# Design review: a nanobody against the ATP synthase epsilon chain

The target is the ATP synthase epsilon chain from Propionibacteriaceae.

Target sequence: MDRAPLEVEVVSADRVVWSGDAINVIARTVEGDIGILPGHEPLLALLVPGVVEVVTADGRSESIAIDGGFISVAHGHVSVLSQMAQPGQEVSLDQARKEASTLEDKALKGQADDDELHHLRIVQAQIRAGEKASAN

Starting nanobody sequence: EVQLVESGGGVVQPGGSLRLSCAASGFTVSERNMYWYRQAAGIERELIASILIMDQAFYVDSVKGRFTISRDNSENTMYLQMNSLRAEDTGLYYCATADRVNRKADLVWGQGTLVTVSS

A model of the two together, with the target as the first chain:
């Protein structure tokens, strides 16, 4: 019990999608993957589309799909701001897999525009988050 | 009990300015992330500005450069300075902060203040 847990908020354009205590937060920044532990020095970094993983004070892991955004660490607080954020338990895996399949086919045929390629990365993150939530 | 009360809304012409206030009670504004949301008719609320515990401010693209979020700890009040207002900024503006209940995120909202941008 060396330090108080992190206080975490994950905020999307329309709501706070997750709030709670954590012993570790794992995110993928434009400069690489980072893991945040209690006592981490202040940090502000840009995120790429992917999964933010929050290991809670009771030892469970929560996965949240994001479309990019920012991570801010200061004084034991971790804030993730993203235009789109979805906890894995809210993901419809059937719908996400169908959408990913359609977008993957378009991408392989060279028919996906930049918005569709970005959306594919988001849907792939949603699938990863949703599969993690289902395994629990 | 955490309470938020918005004020400062009104009718303004395009290009005009308004300053919204969010008076807080039951907590100190510097101790939490605080947010401004807006809701246009027929649309769900959208986050437009955030101020984090270390006074880092973030904005959605549609308001960046025009809106400034701030807070005054001595008044226990958060502000949204809105400049260069456009018709699309019309809506009900809410301030919010998260209420921590286990891992489930719930926002505490004010009643909202109406901003109308019209000629």
């Amino acid at each position: 019990m060396d330090r108080a847990p992190l206080e975490v908020e994950v905020v999307s354009a329309d709501r706070v999608v997750w709030s709670g205590d954590a012993i570790n937060v794992i995110a993928r920044t434009v400069e690489g993957d980072i893991g945040i532990l209690p006592g981490h020095e202040p940090l502000l970094a840009l995120l790429v589309p992917g999964v933010v993983e929050v290991v809670t004070a009771d030892g469970r892991s929560e996965s949240i799909a994001i479309d990019g955004g920012f991570i801010s660490v200061a004084h034991g607080h971790v804030s993730v701001l993203s235009q789109m954020a979805q906890p894995g338990q809210e993901v419809s895996l059937d719908q996400a897999r169908k959408e990913a399949s359609t977008l993957e086919d378009k991408a392989l045929k060279g028919q996906a525009d930049d918005d569709e390629l970005h959306h594919l990365r988001i849907v792939q993150a949603q699938i990863r988050a949703g599969e993690k939530a289902s395994a629990n | 009990e955490v309470q938020l009360v918005e004020s400062g809304g009104g009718v303004v012409q395009p290009g005009g300015s308004l300053r919204l206030s969010c008076a807080a009670s039951g907590f100190t504004v510097s101790e939490r992330n605080m947010y401004w949301y807006r809701q246009a008719a027929g649309i769900e609320r959208e986050l437009i500005a955030s101020i984090l515990i270390m006074d880092q401010a973030f904005y959605v693209d549609s308001v960046k450069g025009r809106f400034t979020i701030s807070r005054d700890n001595s008044e226990n009040t958060m502000y949204l300075q809105m400049n260069s207002l456009r018709a699309e900024d019309t809506g009900l503006y809410y301030c919010a902060t998260a209420d921590r209940v286990n891992r489930k995120a719930d926002l505490v909202w004010g009643q909202g203040t109406l901003v109308t941008v019209s000629s």

All structures and outcomes described here are computed predictions, not experimental measurements.

## Ser50Thr, Ala98Pro and Arg103Lys

With Ser50Thr in CDR2 and Ala98Pro and Arg103Lys in CDR3, the binder's predicted affinity falls. In the starting design, Ser50 grazes target Leu81, Ala98 rests against target Glu9, and Arg103 forms a salt bridge with target Glu62. The candidate cannot be placed reliably, and no single change can be blamed. The starting design remains the incumbent.

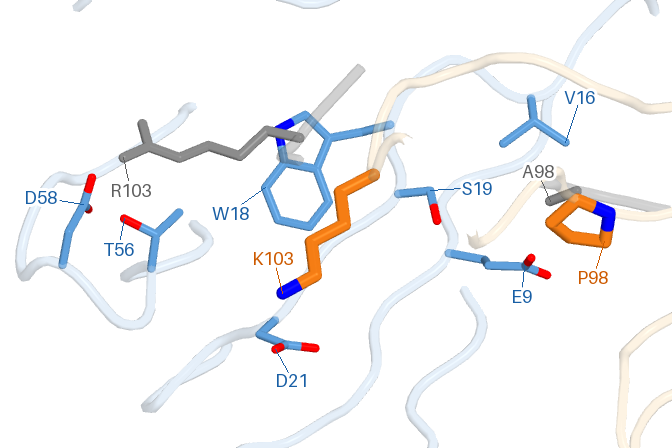
Arg103Lys and Ala98Pro overlaid on the earlier pose, with old side chains gray, new ones orange, and target residues, including Glu9, Val16 and Thr56, blue. These views use one predicted model apiece and draw its polar contacts as dashes; the description keeps to bonds found in a majority of the models.

## Arg103Gln

The Arg103Gln candidate's affinity is estimated to be close to that of the incumbent, which stays. Arginine touches target Thr56 and pairs with Glu62, but also lies near the target's like-charged Arg60. Glutamine makes no lasting contact, and framework contacts with target Ala13 and Asp14 lapse too. The arginine's attraction and repulsion may roughly cancel.

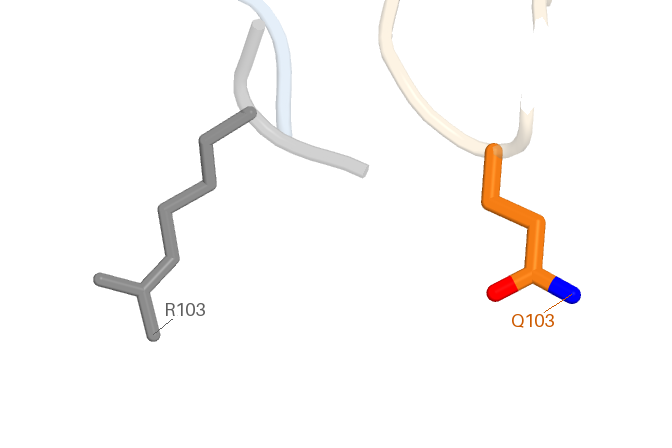
Arg103Gln, with the old binder overlaid on the new pose and no target residue near enough to draw.

## Leu107Phe

Engineered into the incumbent's CDR3, Leu107Phe tightens predicted binding. Leucine reaches only target Val16, whereas phenylalanine also meets Val11, Asp14 and Arg15, suggesting that the broad ring covers this patch better. The binder's framework contacts rearrange: Tyr37 gains a hydrogen bond to the backbone of target Ser12, and Glu44 no longer sits near the like charge of target Asp14. Phe107 is carried forward.

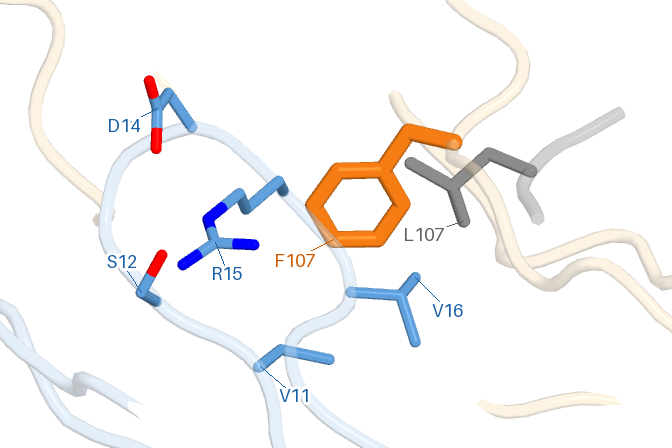
Leu107Phe beside target Val11, Ser12, Asp14, Arg15 and Val16.

## Phe107His

For Phe107His, the computed binding result is a loss relative to the incumbent. Histidine keeps target Arg15 and Val16 but gives up Val11 and Asp14, and the pose shifts, returning binder Glu44 to the vicinity of target Asp14. A smaller, more polar ring appears to be a poor substitute on this partly hydrophobic patch.

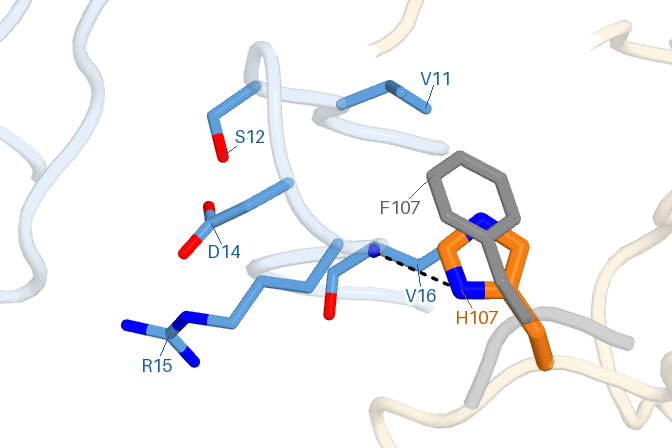
Phe107His beside target Val11, Ser12, Asp14, Arg15 and Val16.

## Ser50Phe

With Ser50Phe, modelled affinity falls. The ring lies against target Leu81, which serine only brushes, but the pose shifts and binder Leu52 loses its contact with target Ser79. The added bulk probably disturbs the surrounding fit more than the new contact repays.

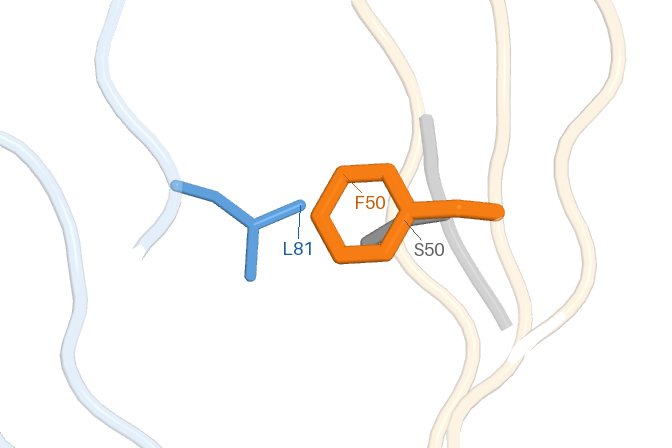
Ser50Phe next to target Leu81.

## Asn33Ile and Tyr59Leu

The candidate carrying Asn33Ile in CDR1 and Tyr59Leu in CDR2 has an estimated affinity far below the incumbent's. Asn33 hydrogen-bonds to target Glu9 and Ser79, while Tyr59 only skims target Phe70. No dependable complex emerges. Isoleucine's side chain cannot make those hydrogen bonds, a plausible cause, although the two changes are not separated.

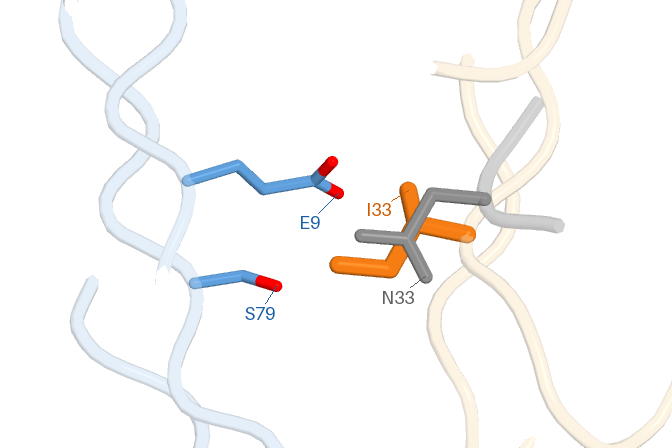
Asn33Ile next to target Glu9 and Ser79.

## Ser50Gly

Introduced into the incumbent, Ser50Gly is predicted to preserve binding. The faint contact with target Leu81 disappears, so the serine side chain seems to contribute little. The incumbent keeps Ser50.

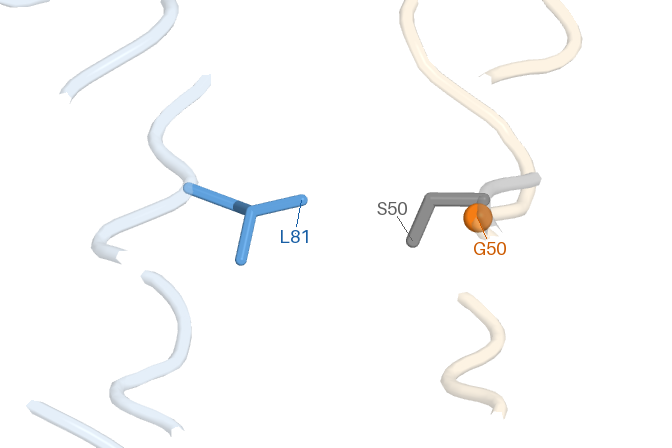
Ser50Gly next to target Leu81.

## Tyr35Phe

For Tyr35Phe in CDR1, the predicted result is a large loss of binding. Tyrosine hydrogen-bonds to target Glu9 and leans on target Val11 and Leu81. Phenylalanine lacks only the hydroxyl, yet the candidate has no reliable placement, which points to that hydrogen bond as an anchor of the incumbent's pose.

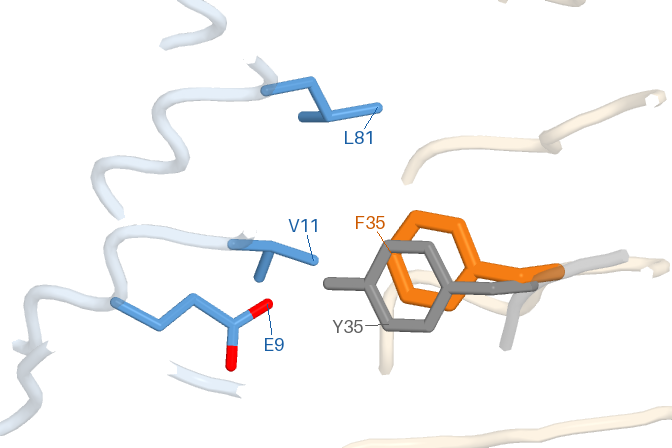
Tyr35Phe among target Glu9, Val11 and Leu81.

## Asn33Lys

With Asn33Lys, predicted affinity falls sharply, and the binding geometry becomes uncertain. Lysine could in principle pair with target Glu9, but it is probably too long to reproduce asparagine's compact bridge between target Glu9 and Ser79. Complementary charge alone does not seem enough.

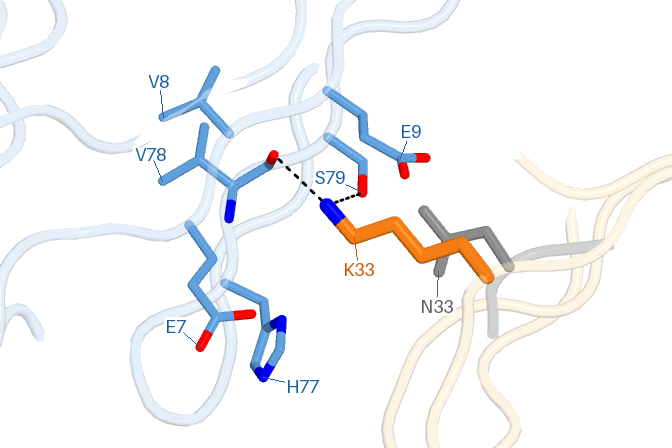
Asn33Lys near target Glu7, Glu9, His77 and Ser79.

## Tyr35His

The Tyr35His candidate's affinity is estimated to be lower than the incumbent's. Histidine retains the hydrogen bond to target Glu9 but loses target Val11 and Leu81, and binder Asn33 loses its own bond to Glu9. The setback is milder than with phenylalanine, suggesting that the polar link matters most here, with ring packing adding to it.

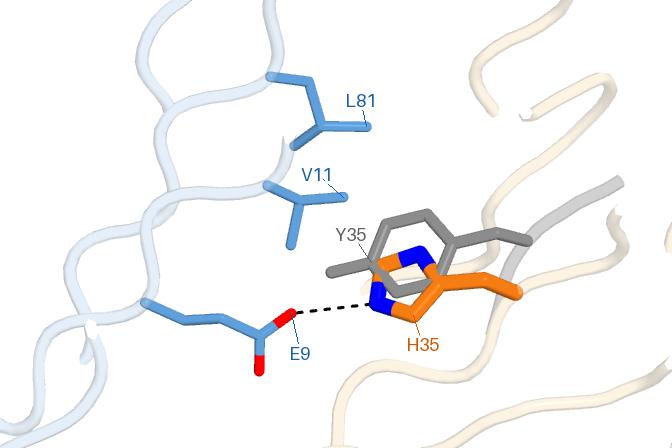
Tyr35His among target Glu9, Val11 and Leu81.

## Ser50Asp, Leu52Phe and Arg100Asp

Built into the incumbent together, Ser50Asp, Leu52Phe and Arg100Asp greatly loosen predicted binding. Beforehand, Ser50 lies by target Leu81, Leu52 contacts target Ser79, and Arg100 in CDR3 hydrogen-bonds to the backbone of target Ser19. The candidate yields no trustworthy arrangement. Extra negative charge may suit this acidic face poorly, and the larger ring may crowd CDR2, but these effects cannot be disentangled.

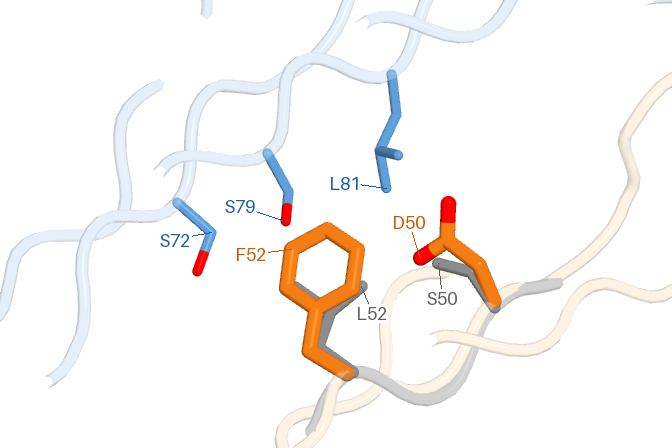
Leu52Phe and Ser50Asp overlaid on the earlier pose, with target Ser72, Ser79 and Leu81.

## Ile53Val, Gln56Pro and Phe58Leu

For the CDR2 changes Ile53Val, Gln56Pro and Phe58Leu, computed binding shows a gain over the incumbent. Leu58 keeps phenylalanine's contacts with target Phe70 and Leu81 and adds Leu44. Meanwhile, Val53 has less contact with target His77, and Pro56 gives up glutamine's hydrogen bond to target Ser72. Better hydrophobic fit or a stiffer loop might outweigh those losses, but no change is tested alone. All three are carried forward.

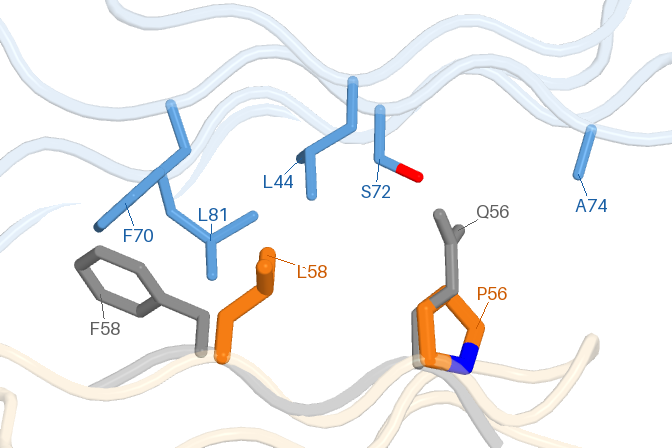
Phe58Leu and Gln56Pro with target Leu44, Phe70, Ser72, Ala74 and Leu81.

## Asn33Asp and Phe107Leu

With Asn33Asp and Phe107Leu, expected affinity drops steeply, leaving no credible bound structure. Aspartate would put a negative charge beside target Glu9, where asparagine makes a hydrogen bond. Leucine undoes the favorable ring coverage of target Val11, Asp14 and Arg15. Both changes may contribute, in unknown proportions.

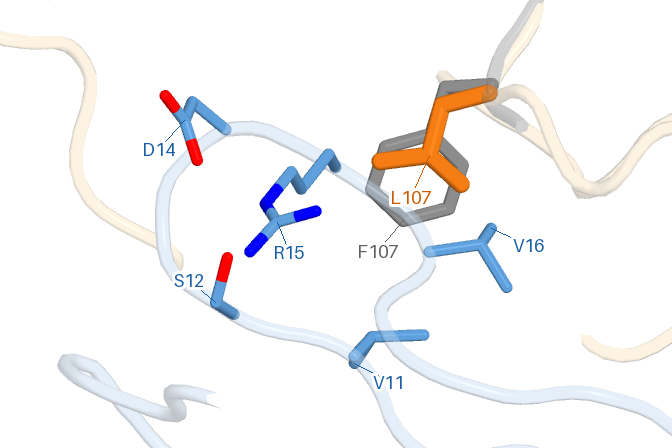
Phe107Leu overlaid on the earlier pose, with target Val11, Asp14, Arg15 and Val16.

## Asp55Ser

The Asp55Ser candidate's affinity is estimated to be higher than the incumbent's. Aspartate at this CDR2 position has no stable partner, whereas serine hydrogen-bonds to target Ser72. Nearby, binder Val53 settles against target His77, and binder Met54 leaves target Ala74. The new bond and the removal of an unpaired charge could both help. Ser55 is carried forward.

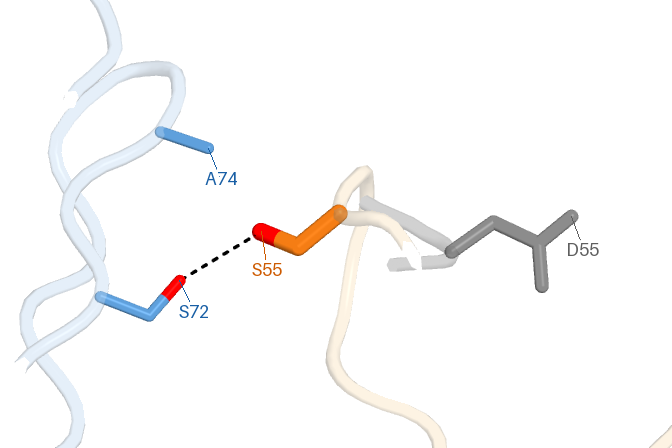
Asp55Ser beside target Ser72 and Ala74.

## Ser55Leu and Ala98Phe

Engineered into the incumbent, Ser55Leu and Ala98Phe tighten modelled binding. Leu55 trades serine's hydrogen bond for packing against target Pro42, Leu43, Leu44 and Ser72. Phe98 covers target Glu9, Val11 and Val16, an area alanine scarcely reaches.

The pose shifts: binder Asn33 and Tyr35 both lose their hydrogen bonds to target Glu9, and Asn33 exchanges target Ser79 for Ser72. Broader nonpolar contact plausibly compensates, though the credit belongs to the pair. Both changes are carried forward.

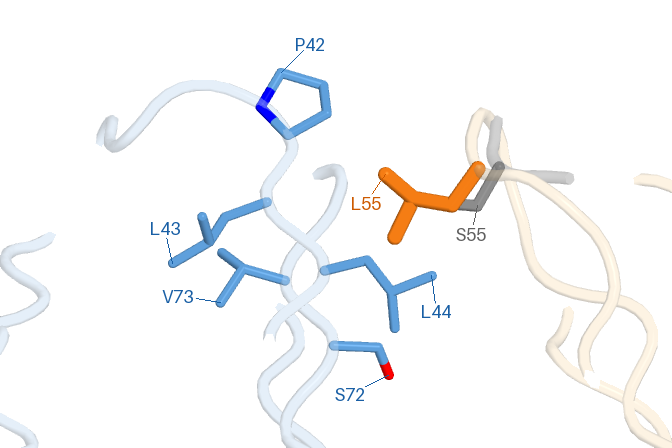
Ser55Leu, with the old binder overlaid on the new pose, near target Pro42, Leu43, Leu44 and Ser72.

## Phe98Tyr

For Phe98Tyr, the predicted result is a large loss of binding relative to the incumbent. Phenylalanine fits against target Glu9, Val11 and Val16, while the tyrosine candidate cannot be positioned with confidence. The added hydroxyl may lack room or be buried without a partner, but there are no contacts to confirm either explanation.

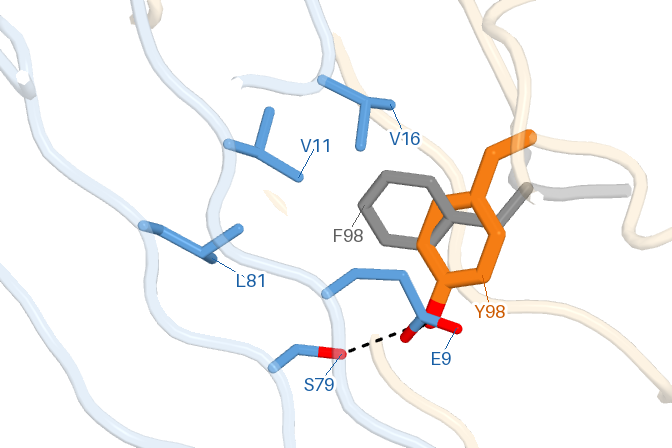
Phe98Tyr among target Glu9, Val11, Val16, Ser79 and Leu81.

## Leu55Asp

With Leu55Asp, computed affinity falls far below the incumbent's, and no well-defined complex remains. A carboxylate is presumably ill suited to leucine's place against target Pro42, Leu43 and Leu44. Earlier designs accommodate Asp55, but in a different pose, where it need not engage this patch.

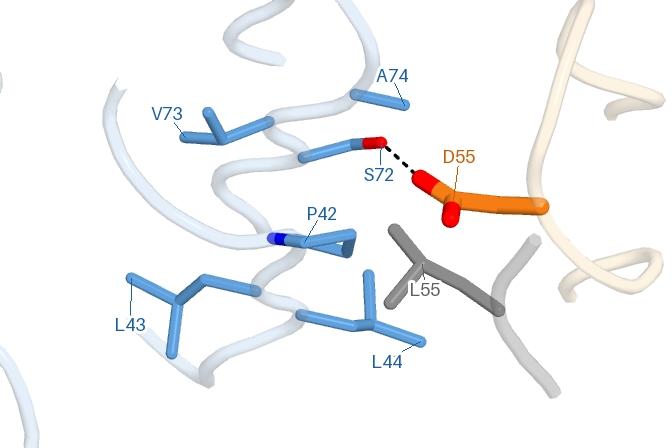
Leu55Asp near target Pro42, Leu43, Leu44 and Ser72.

## The resulting design

The best design overall is the candidate that introduces Ser55Leu and Ala98Phe. Relative to the start, it carries Ile53Val, Asp55Leu, Gln56Pro, Phe58Leu, Ala98Phe and Leu107Phe. Its predicted binding is far better, and its interface is modelled with confidence.

Final sequence: EVQLVESGGGVVQPGGSLRLSCAASGFTVSERNMYWYRQAAGIERELIASILVMLPALYVDSVKGRFTISRDNSENTMYLQMNSLRAEDTGLYYCATFDRVNRKADFVWGQGTLVTVSS

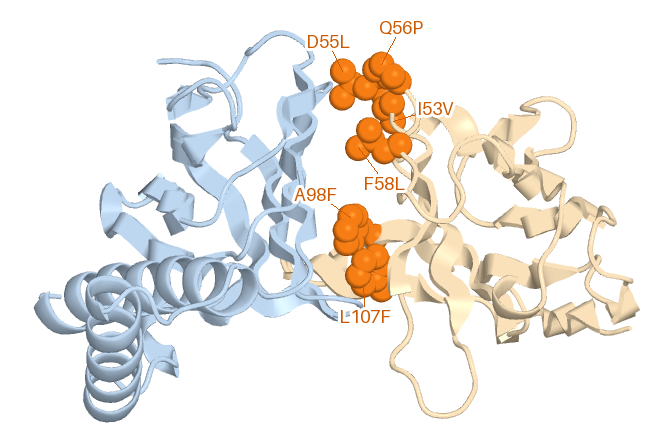
The whole final complex, with the target pale blue, the binder pale orange, and side chains that differ from the start as orange spheres.

## What this target wants from a binder

The predictions favor hydrophobic coverage of two areas. Around target Val11 and Val16, they favor phenylalanine at binder positions 98 and 107. Across target Pro42, Leu43, Leu44 and Phe70, they favor leucines at binder positions 55 and 58, alongside Leu52. The gain from Phe107 is isolated, whereas Leu55, Leu58 and Phe98 arrive with other changes.

Among the binder's polar residues, the predictions favor keeping Asn33 and Tyr35, although their replacements are tested only before the last pose shift. In the final model, Asn33 bonds to target Ser72 and Tyr35 rests on target Leu81. Binder arginines also meet the target's acids: Arg45 pairs with Asp14, Arg100 with Glu7 and Asp21, and Arg103 with Asp21. Their individual value in this pose is untested. Binder position 50 does best small, as serine or glycine.

The predictions disfavor a bulky ring at binder position 50, lysine at 33, phenylalanine or histidine at 35, aspartate at 55, tyrosine at 98, and leucine or histidine at 107. Even a single hydroxyl deserves care, since removing it at 35 and adding it at 98 each bring a large predicted loss.